A tryptophan on a β-strand, flanked by aliphatic side chains and facing the nanobody's loops, marks this site on a PPPDE domain-containing protein from an unclassified Pseudogymnoascus. Acidic helix residues lie alongside. All structures and outcomes here are computed, and none is measured.

Target: MPRLYIAMYEAGTGNYEHWALCLDDGGGVPTIFEVSGEHGTFEKSAVQDEPRNRLRHKRNIAVGEVNERDIPELLKVIDDAKVDNDTTEWNCQDYVIEILERFTRSASLTRTTRSTNGA

Starting nanobody: QVQLVESGGGLVQPGGSLRLSCAASRSISDIIIAGWYRQAPGKERESVASHIRLGIEDYADSVKGRFTISRDNAKNTVYLQMNSLKPEDTAVYYCTTRARRTGRTSWGQGTQVTVSS

The two are predicted to dock like this:
Amino acid sequence: MPRLYIAMYEAGTGNYEHWALCLDDGGGVPTIFEVSGEHGTFEKSAVQDEPRNRLRHKRNIAVGEVNERDIPELLKVIDDAKVDNDTTEWNCQDYVIEILERFTRSASLTRTTRSTNGA
Amino acid sequence: QVQLVESGGGLVQPGGSLRLSCAASRSISDIIIAGWYRQAPGKERESVASHIRLGIEDYADSVKGRFTISRDNAKNTVYLQMNSLKPEDTAVYYCTTRARRTGRTSWGQGTQVTVSS
Repeated sequence: MPRLYIAMYEAGTGNYEHWALCLDDGGGVPTIFEVSGEHGTFEKSAVQDEPRNRLRHKRNIAVGEVNERDIPELLKVIDDAKVDNDTTEWNCQDYVIEILERFTRSASLTRTTRSTNGA
Repeated sequence: QVQLVESGGGLVQPGGSLRLSCAASRSISDIIIAGWYRQAPGKERESVASHIRLGIEDYADSVKGRFTISRDNAKNTVYLQMNSLKPEDTAVYYCTTRARRTGRTSWGQGTQVTVSS
């Protein structure tokens, strides 16, 4: 029953939205995986918190359900994920997508919405 | 860098349907998010639908169950099927894409959708 989703937050000045990858494993408080900072100084973090209670929360986008046996692999992929402070326009959205792409190459998600592009 | 051209807008009665198309000038296989935004006169631009990489779809609450985003990589085209249209759906609809690791969102010039009773 663990659920994976993206929490989206409004930018203060109309720039792109901030994304965080969230895992709700049924323990009551999700874990939020993200990078914070700005170009050249991004740092990754993992904290247990309710994403809806953080300032500027806009909405959550369901990604899918993760089989409990695949949670260790998901956490390893997240722990190994690189922060690219060298690419000029790499940001928090790239971080989330790169984790999801790597994870789905080695494990399956049970989608909450119809998928046409599979992996 | 990617040029986007929307089409398929027009005038439609409430309850009707339209299908918007967004043709991209080059391959969309590296796009991490493609989406549709809309802006009605005097209102802020709002997200309507997004197709995120890996087949993830997201919709504004006001259009869930009525609108469907899809994409055809072979045609480099993103679609928005709009069903059960309401007068409040009247807006200029913009196609957007963001390529991986560029940080830039590309925008089309927009297509007008008018739902008149």

Numbering is sequential along each chain, not by an antibody scheme. Initially, the binder's Ile33 and Ile52 rest on that tryptophan, the target's Trp19, while CDR3 arginines pair with target carboxylates. Each mutation is made on the current lead and compared with it.

## Round 1: I56A

With I56A in CDR2, predicted affinity is lower. Ile56 packs against the target's Val63, whereas the alanine variant yields no reliable pose. A methyl group is probably too short to cover this hydrophobic strand residue.

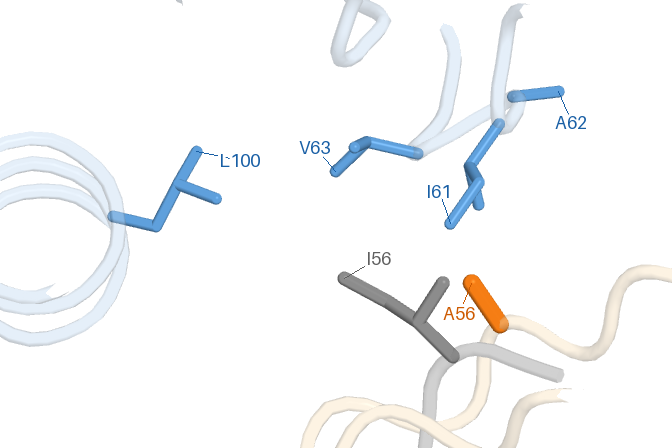
I56A beside the target's Ile61, Val63 and Leu100, with the old side chain gray, the new orange and target residues blue. Each close-up shows one of several predicted models, with close polar atoms joined by dashes; the discussion ignores those that don't recur across predictions.

## Round 2: G55Y

G55Y, also in CDR2, is disfavored by the calculation. Gly55 has no persistent target contact, and the tyrosine variant cannot be placed with confidence. The loop may need glycine's backbone freedom or lack room for a ring.

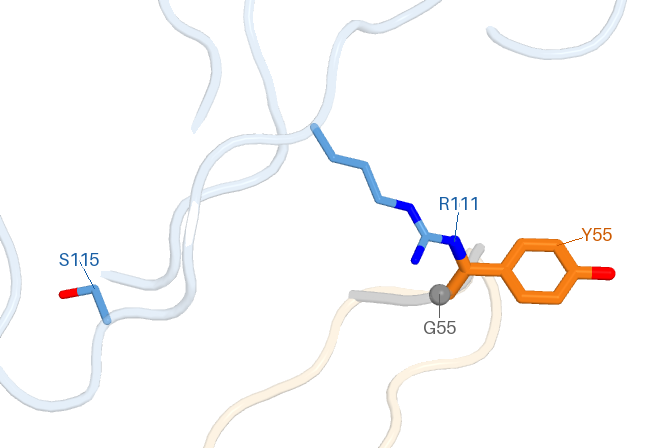
G55Y with the target's Arg111 and Ser115.

## Round 3: T102S

The CDR3 mutant T102S is predicted to bind more tightly. Threonine and serine both only graze the target's Glu89, so contacts do not explain the gain. This variant becomes the current lead.

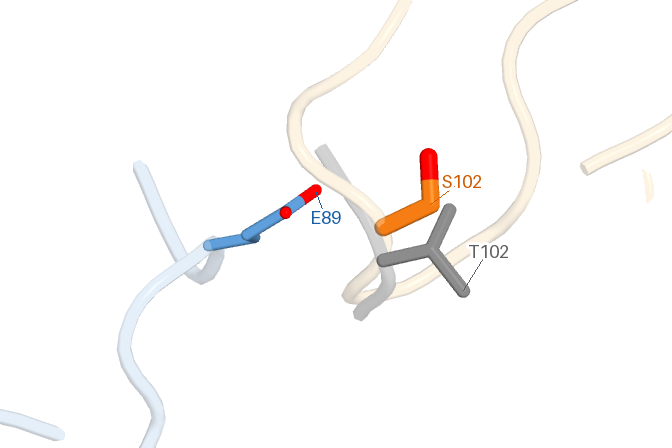
T102S with the target's Glu89.

## Round 4: I56L

I56L leaves predicted affinity essentially unchanged. Leucine lies against the target's Val63 as isoleucine does, suggesting that either shape serves at this size. The current lead keeps Ile56.

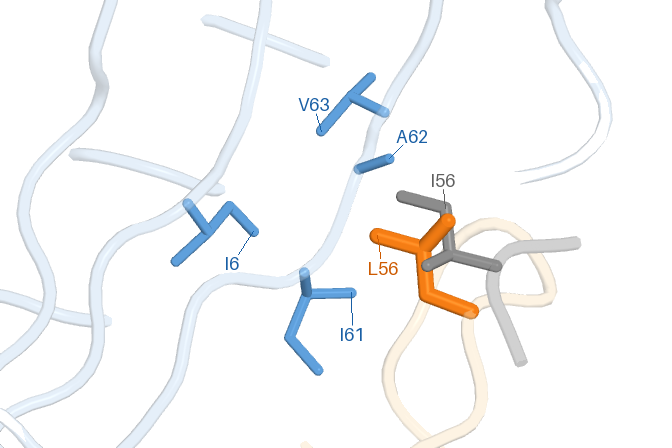
I56L with the target's Ile61, Ala62 and Val63.

## Round 5: R101Q

The calculation is indifferent to R101Q in CDR3. Glutamine gives up arginine's salt bridges to the target's Asp84 and Glu98, but retains the packing on Trp90 and the backbone hydrogen bond to Asp94, against which it now also packs. Those bridges appear dispensable, though Arg101 stays.

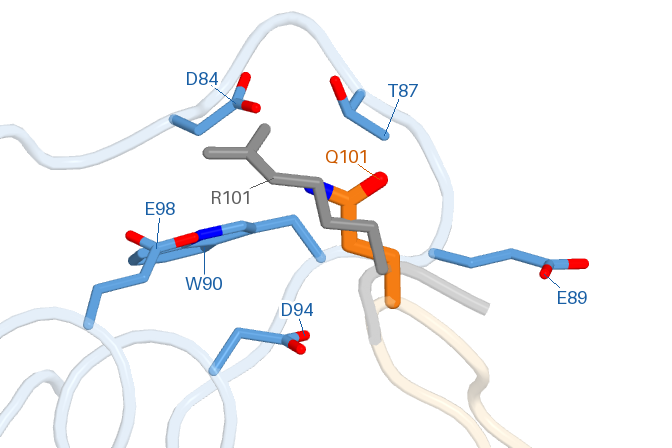
R101Q with the target's Asp84, Trp90, Asp94 and Glu98.

## Round 6: S50L

For S50L in CDR2, predicted affinity is much higher. Serine only brushes the target's Arg59, while leucine also reaches lightly to Met8 and Ile61. Elsewhere, the binder's framework Tyr37 gains a hydrogen bond to the target's Glu17. Leucine may fill space over the hydrophobic strands and settle the framework, although such light contacts leave this uncertain. Leu50 is carried forward.

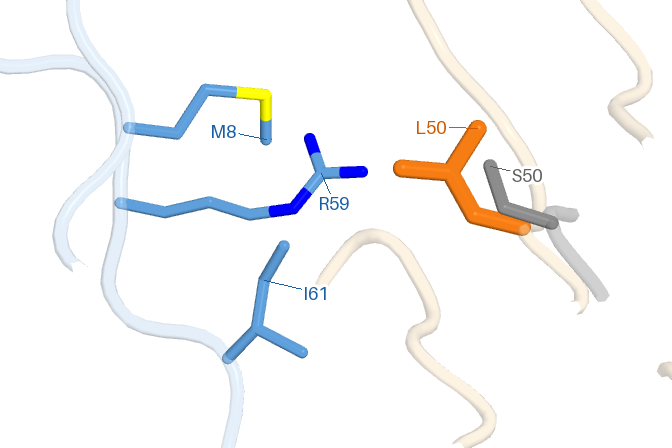
S50L with the target's Met8, Arg59 and Ile61.

## Round 7: R98K

R98K in CDR3 is favored by the calculation. In the current lead, Arg98 packs on the target's Gln93 but no longer bridges to Asp94 as it did initially. Lysine keeps the packing and restores that salt bridge, perhaps because its compact charged tip fits better.

The binder's Ile33 and Tyr37 also gain packing on the target's Gln93 and Glu17, respectively, although the binder's Glu44 approaches the like-charged target Glu10. Lys98 joins the current lead.

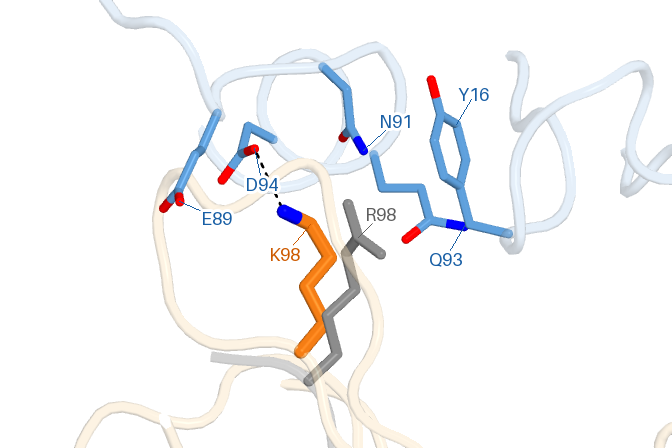
R98K with the target's Asn91, Gln93 and Asp94.

## Round 8: Y59A

Predicted affinity holds steady with Y59A in CDR2. Both residues make only marginal contact with the target's Arg59, so the ring seems to add little. The binder's Ile33 and Ile52 gain packing on the target's Ile97, while its Leu54 loses a backbone hydrogen bond to the target's Arg111. Tyr59 remains.

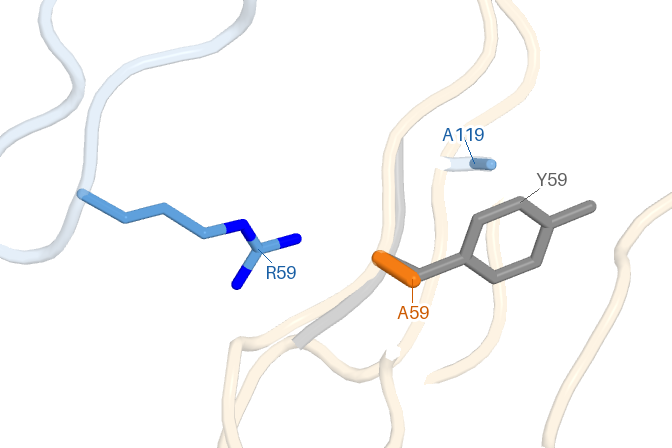
Y59A with the target's Arg59 and Ala119.

## Round 9: R53K

The CDR2 mutant R53K is predicted to bind about as tightly as the current lead. Lysine preserves the packing on the target's Ile97 but drops the salt bridge to Glu101, which therefore seems inessential. Arg53 is kept.

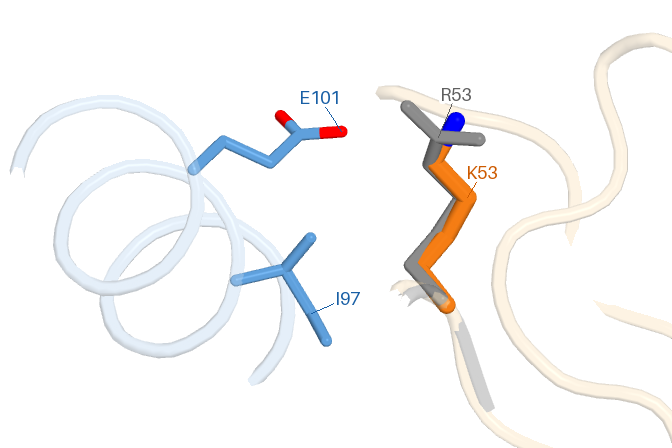
R53K with the target's Ile97 and Glu101.

## Round 10: D58E

D58E in CDR2 is strongly disfavored by the calculation. Glutamate still packs on the target's Arg59 and Ile61, but aspartate's salt bridge to Arg59 disappears. The extra methylene probably carries the carboxylate out of position, so preserving the charge is not enough.

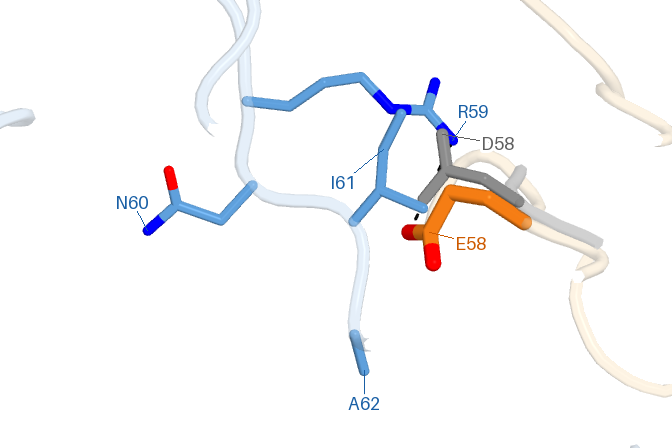
D58E with the target's Arg59 and Ile61.

## Round 11: S102G

S102G makes no appreciable difference to predicted affinity. Serine now skims the target's Glu89, Asn91 and Asp94, and glycine only Glu89. The hydroxyl appears unnecessary, but the current lead retains Ser102.

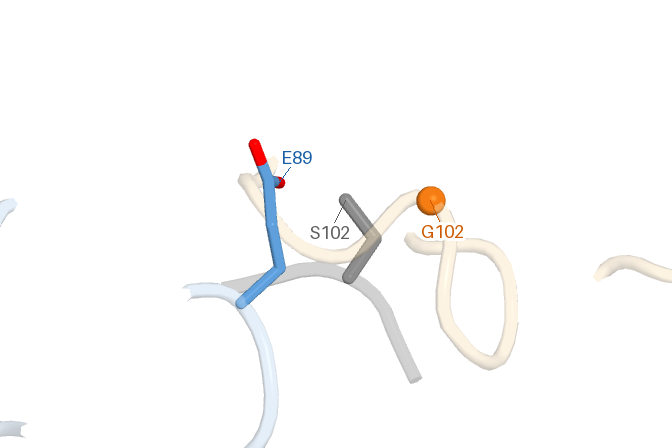
S102G near the target's Glu89, with the old binder overlaid on the new pose.

## Round 12: I56Y

The I56Y variant is predicted to bind more weakly. Tyrosine keeps the contact with the target's Val63 and adds Arg111, while the binder's Arg53 and Glu57 gain packing on the target's Glu101 and Ser115, respectively. These additions do not explain the decline; the ring may fit less comfortably than an aliphatic chain.

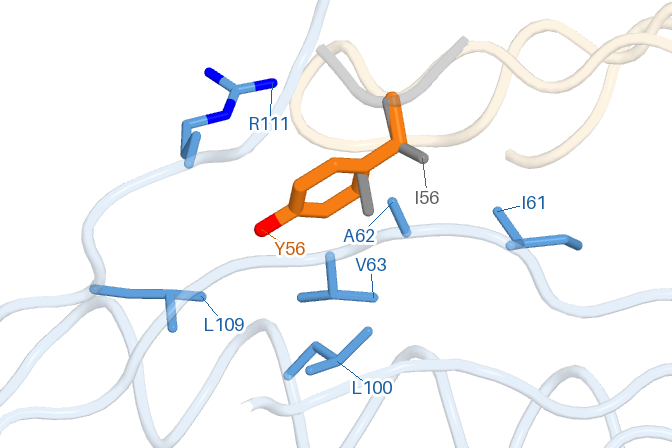
I56Y with the target's Val63, Leu100 and Arg111.

## Round 13: I56W

Predicted affinity is also lower with I56W. Where isoleucine covers the target's Val63, tryptophan hydrogen-bonds to that residue's backbone and packs on Val63, Leu100 and Arg111.

The binder's Ile33 and Ile52 gain the target's Ile97, but binder Arg53 and Leu54 lose their packing on target Ile97 and Leu100, respectively. The bulky indole may displace its neighbors from the helix.

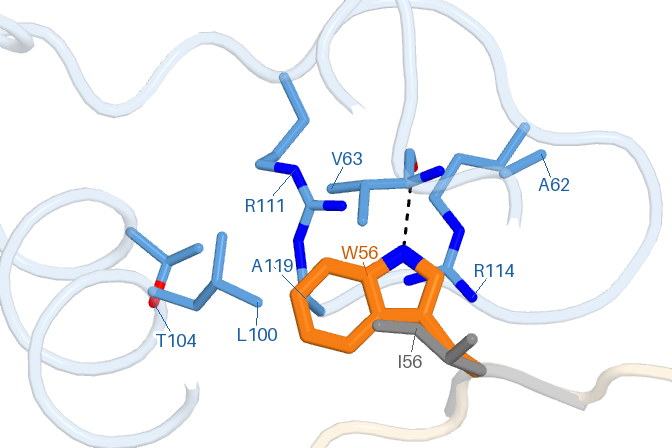
I56W with the target's Val63, Leu100 and Arg111.

## Round 14: R100L

R100L in CDR3 is predicted to bind far more weakly. Arginine forms a salt bridge with the target's Glu101, whereas leucine scarcely reaches Asp94. The binder's Leu54 also loses its backbone hydrogen bond to the target's Arg111. This acidic helix face apparently needs a long, positively charged partner here.

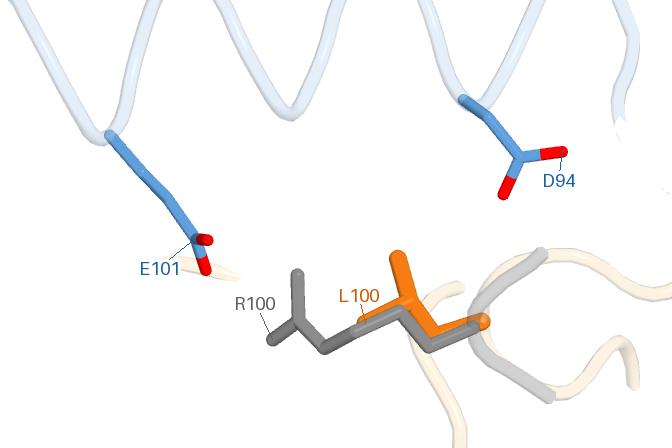
R100L with the target's Asp94 and Glu101.

## Round 15: R53Y

The calculation disfavors R53Y. Tyrosine retains the target's Ile97, adds packing on Leu100 and Glu101 and hydrogen-bonds to Thr104, but forfeits the Glu101 salt bridge. Since lysine loses that bridge without penalty, the likelier causes are the rigid ring or the loss of positive charge near an acidic surface.

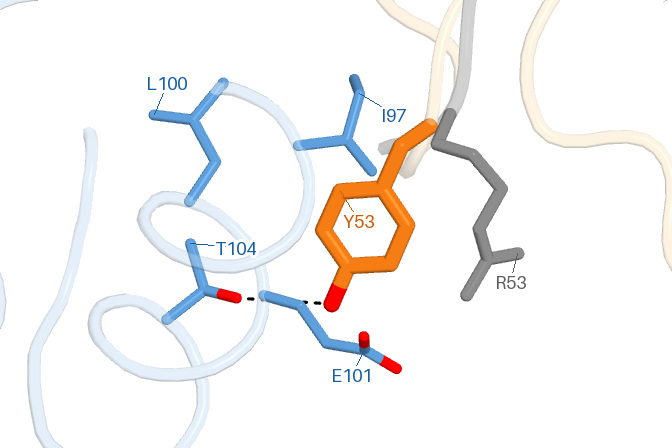
R53Y with the target's Ile97, Leu100, Glu101 and Thr104.

## Round 16: S102N

With S102N, predicted affinity stays level. Asparagine replaces serine's glancing contacts with firmer packing on the target's Glu89, to no evident benefit, and is not adopted. Serine, glycine and asparagine all lack threonine's β-branch, which may be what matters in this loop.

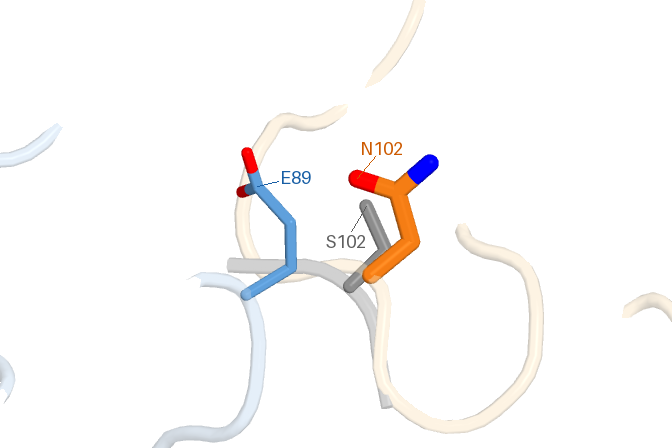
S102N with the target's Glu89.

## Round 17: L50D

Predicted affinity is much lower for L50D. Aspartate trades leucine's light contacts with the target's Met8, Arg59 and Ile61 for a salt bridge to Arg59, and the binder's Arg53 gains packing on the target's Glu101.

In the framework, Tyr37 loses its packing on the target's Glu17, Ser47 loses a backbone hydrogen bond to the target's Arg59, and Glu44 moves away from the target's Glu10. Placing a carboxylate beside hydrophobic residues probably costs more than the bridge returns.

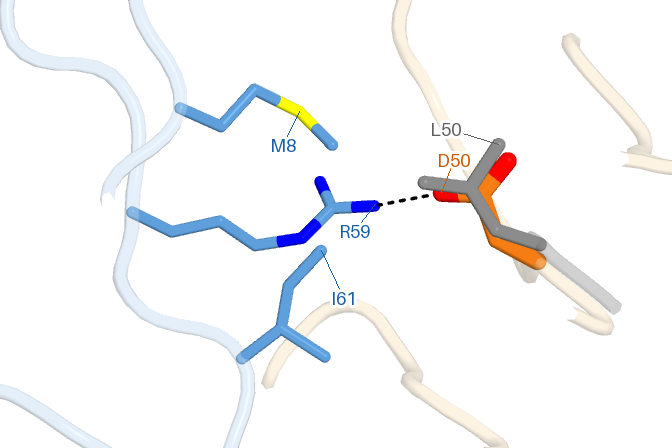
L50D with the target's Met8, Arg59 and Ile61.

## Round 18: E57L

E57L in CDR2 is neutral in the calculation. Glutamate only grazes the target's Arg114, and leucine finds no consistent partner, suggesting a peripheral position. Glu57 stays.

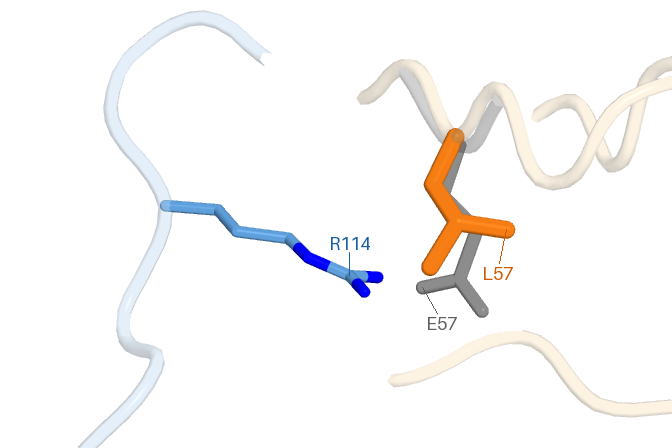
E57L with the target's Arg114.

## Round 19: R100I

R100I is heavily disfavored by the calculation. Like leucine, isoleucine loses the salt bridge to the target's Glu101 and makes only faint contact with Asp94. The binder's Gly103 also loses its main-chain hydrogen bond with the target's Glu89. The shared result points to arginine's charge and reach.

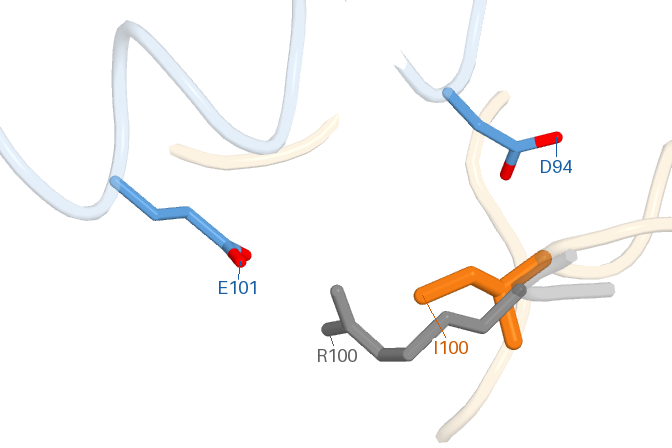
R100I with the target's Asp94 and Glu101.

## Final design and target preferences

The best design combines S50L, R98K and T102S. It has a confidently modelled interface and is predicted to bind much more tightly than the starting nanobody.

Final sequence: QVQLVESGGGLVQPGGSLRLSCAASRSISDIIIAGWYRQAPGKERESVALHIRLGIEDYADSVKGRFTISRDNAKNTVYLQMNSLKPEDTAVYYCTTKARRSGRTSWGQGTQVTVSS

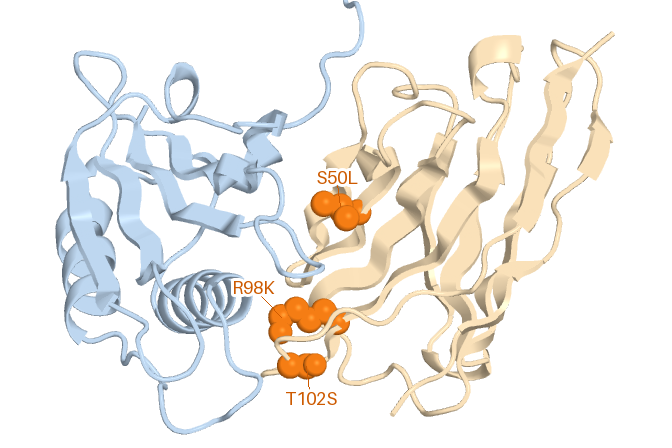
The final complex, with the target pale blue, the binder pale orange and the side chains that differ from the start as orange spheres.

Over the target's strands, the predictions favor medium-sized aliphatic side chains: leucine at binder position 50, near Met8 and Ile61, and isoleucine or leucine at 56, against Val63. The binder's Ile32, Ile33, Ile52 and Leu54, all untested, cover the target's Trp19, Ile61, Ile97 and Leu100, while framework Tyr37 and Ser47 hydrogen-bond to the target's Glu17 and Arg59.

They also favor precisely placed charges, with the binder's Asp58 meeting the target's Arg59, Lys98 meeting Asp94, and Arg100 meeting Glu101. Binder position 53 accepts arginine or lysine, 101 arginine or glutamine, and 102 serine, glycine or asparagine. Positions 57 and 59 tolerate the changes tried.

The calculations argue against tyrosine at binder position 53 or 55, alanine or large aromatics at 56, aspartate at 50, glutamate at 58, and aliphatic residues at 100. Here, extra contacts or a new salt bridge do not by themselves raise predicted affinity; the side chain must also suit its surroundings in size and polarity.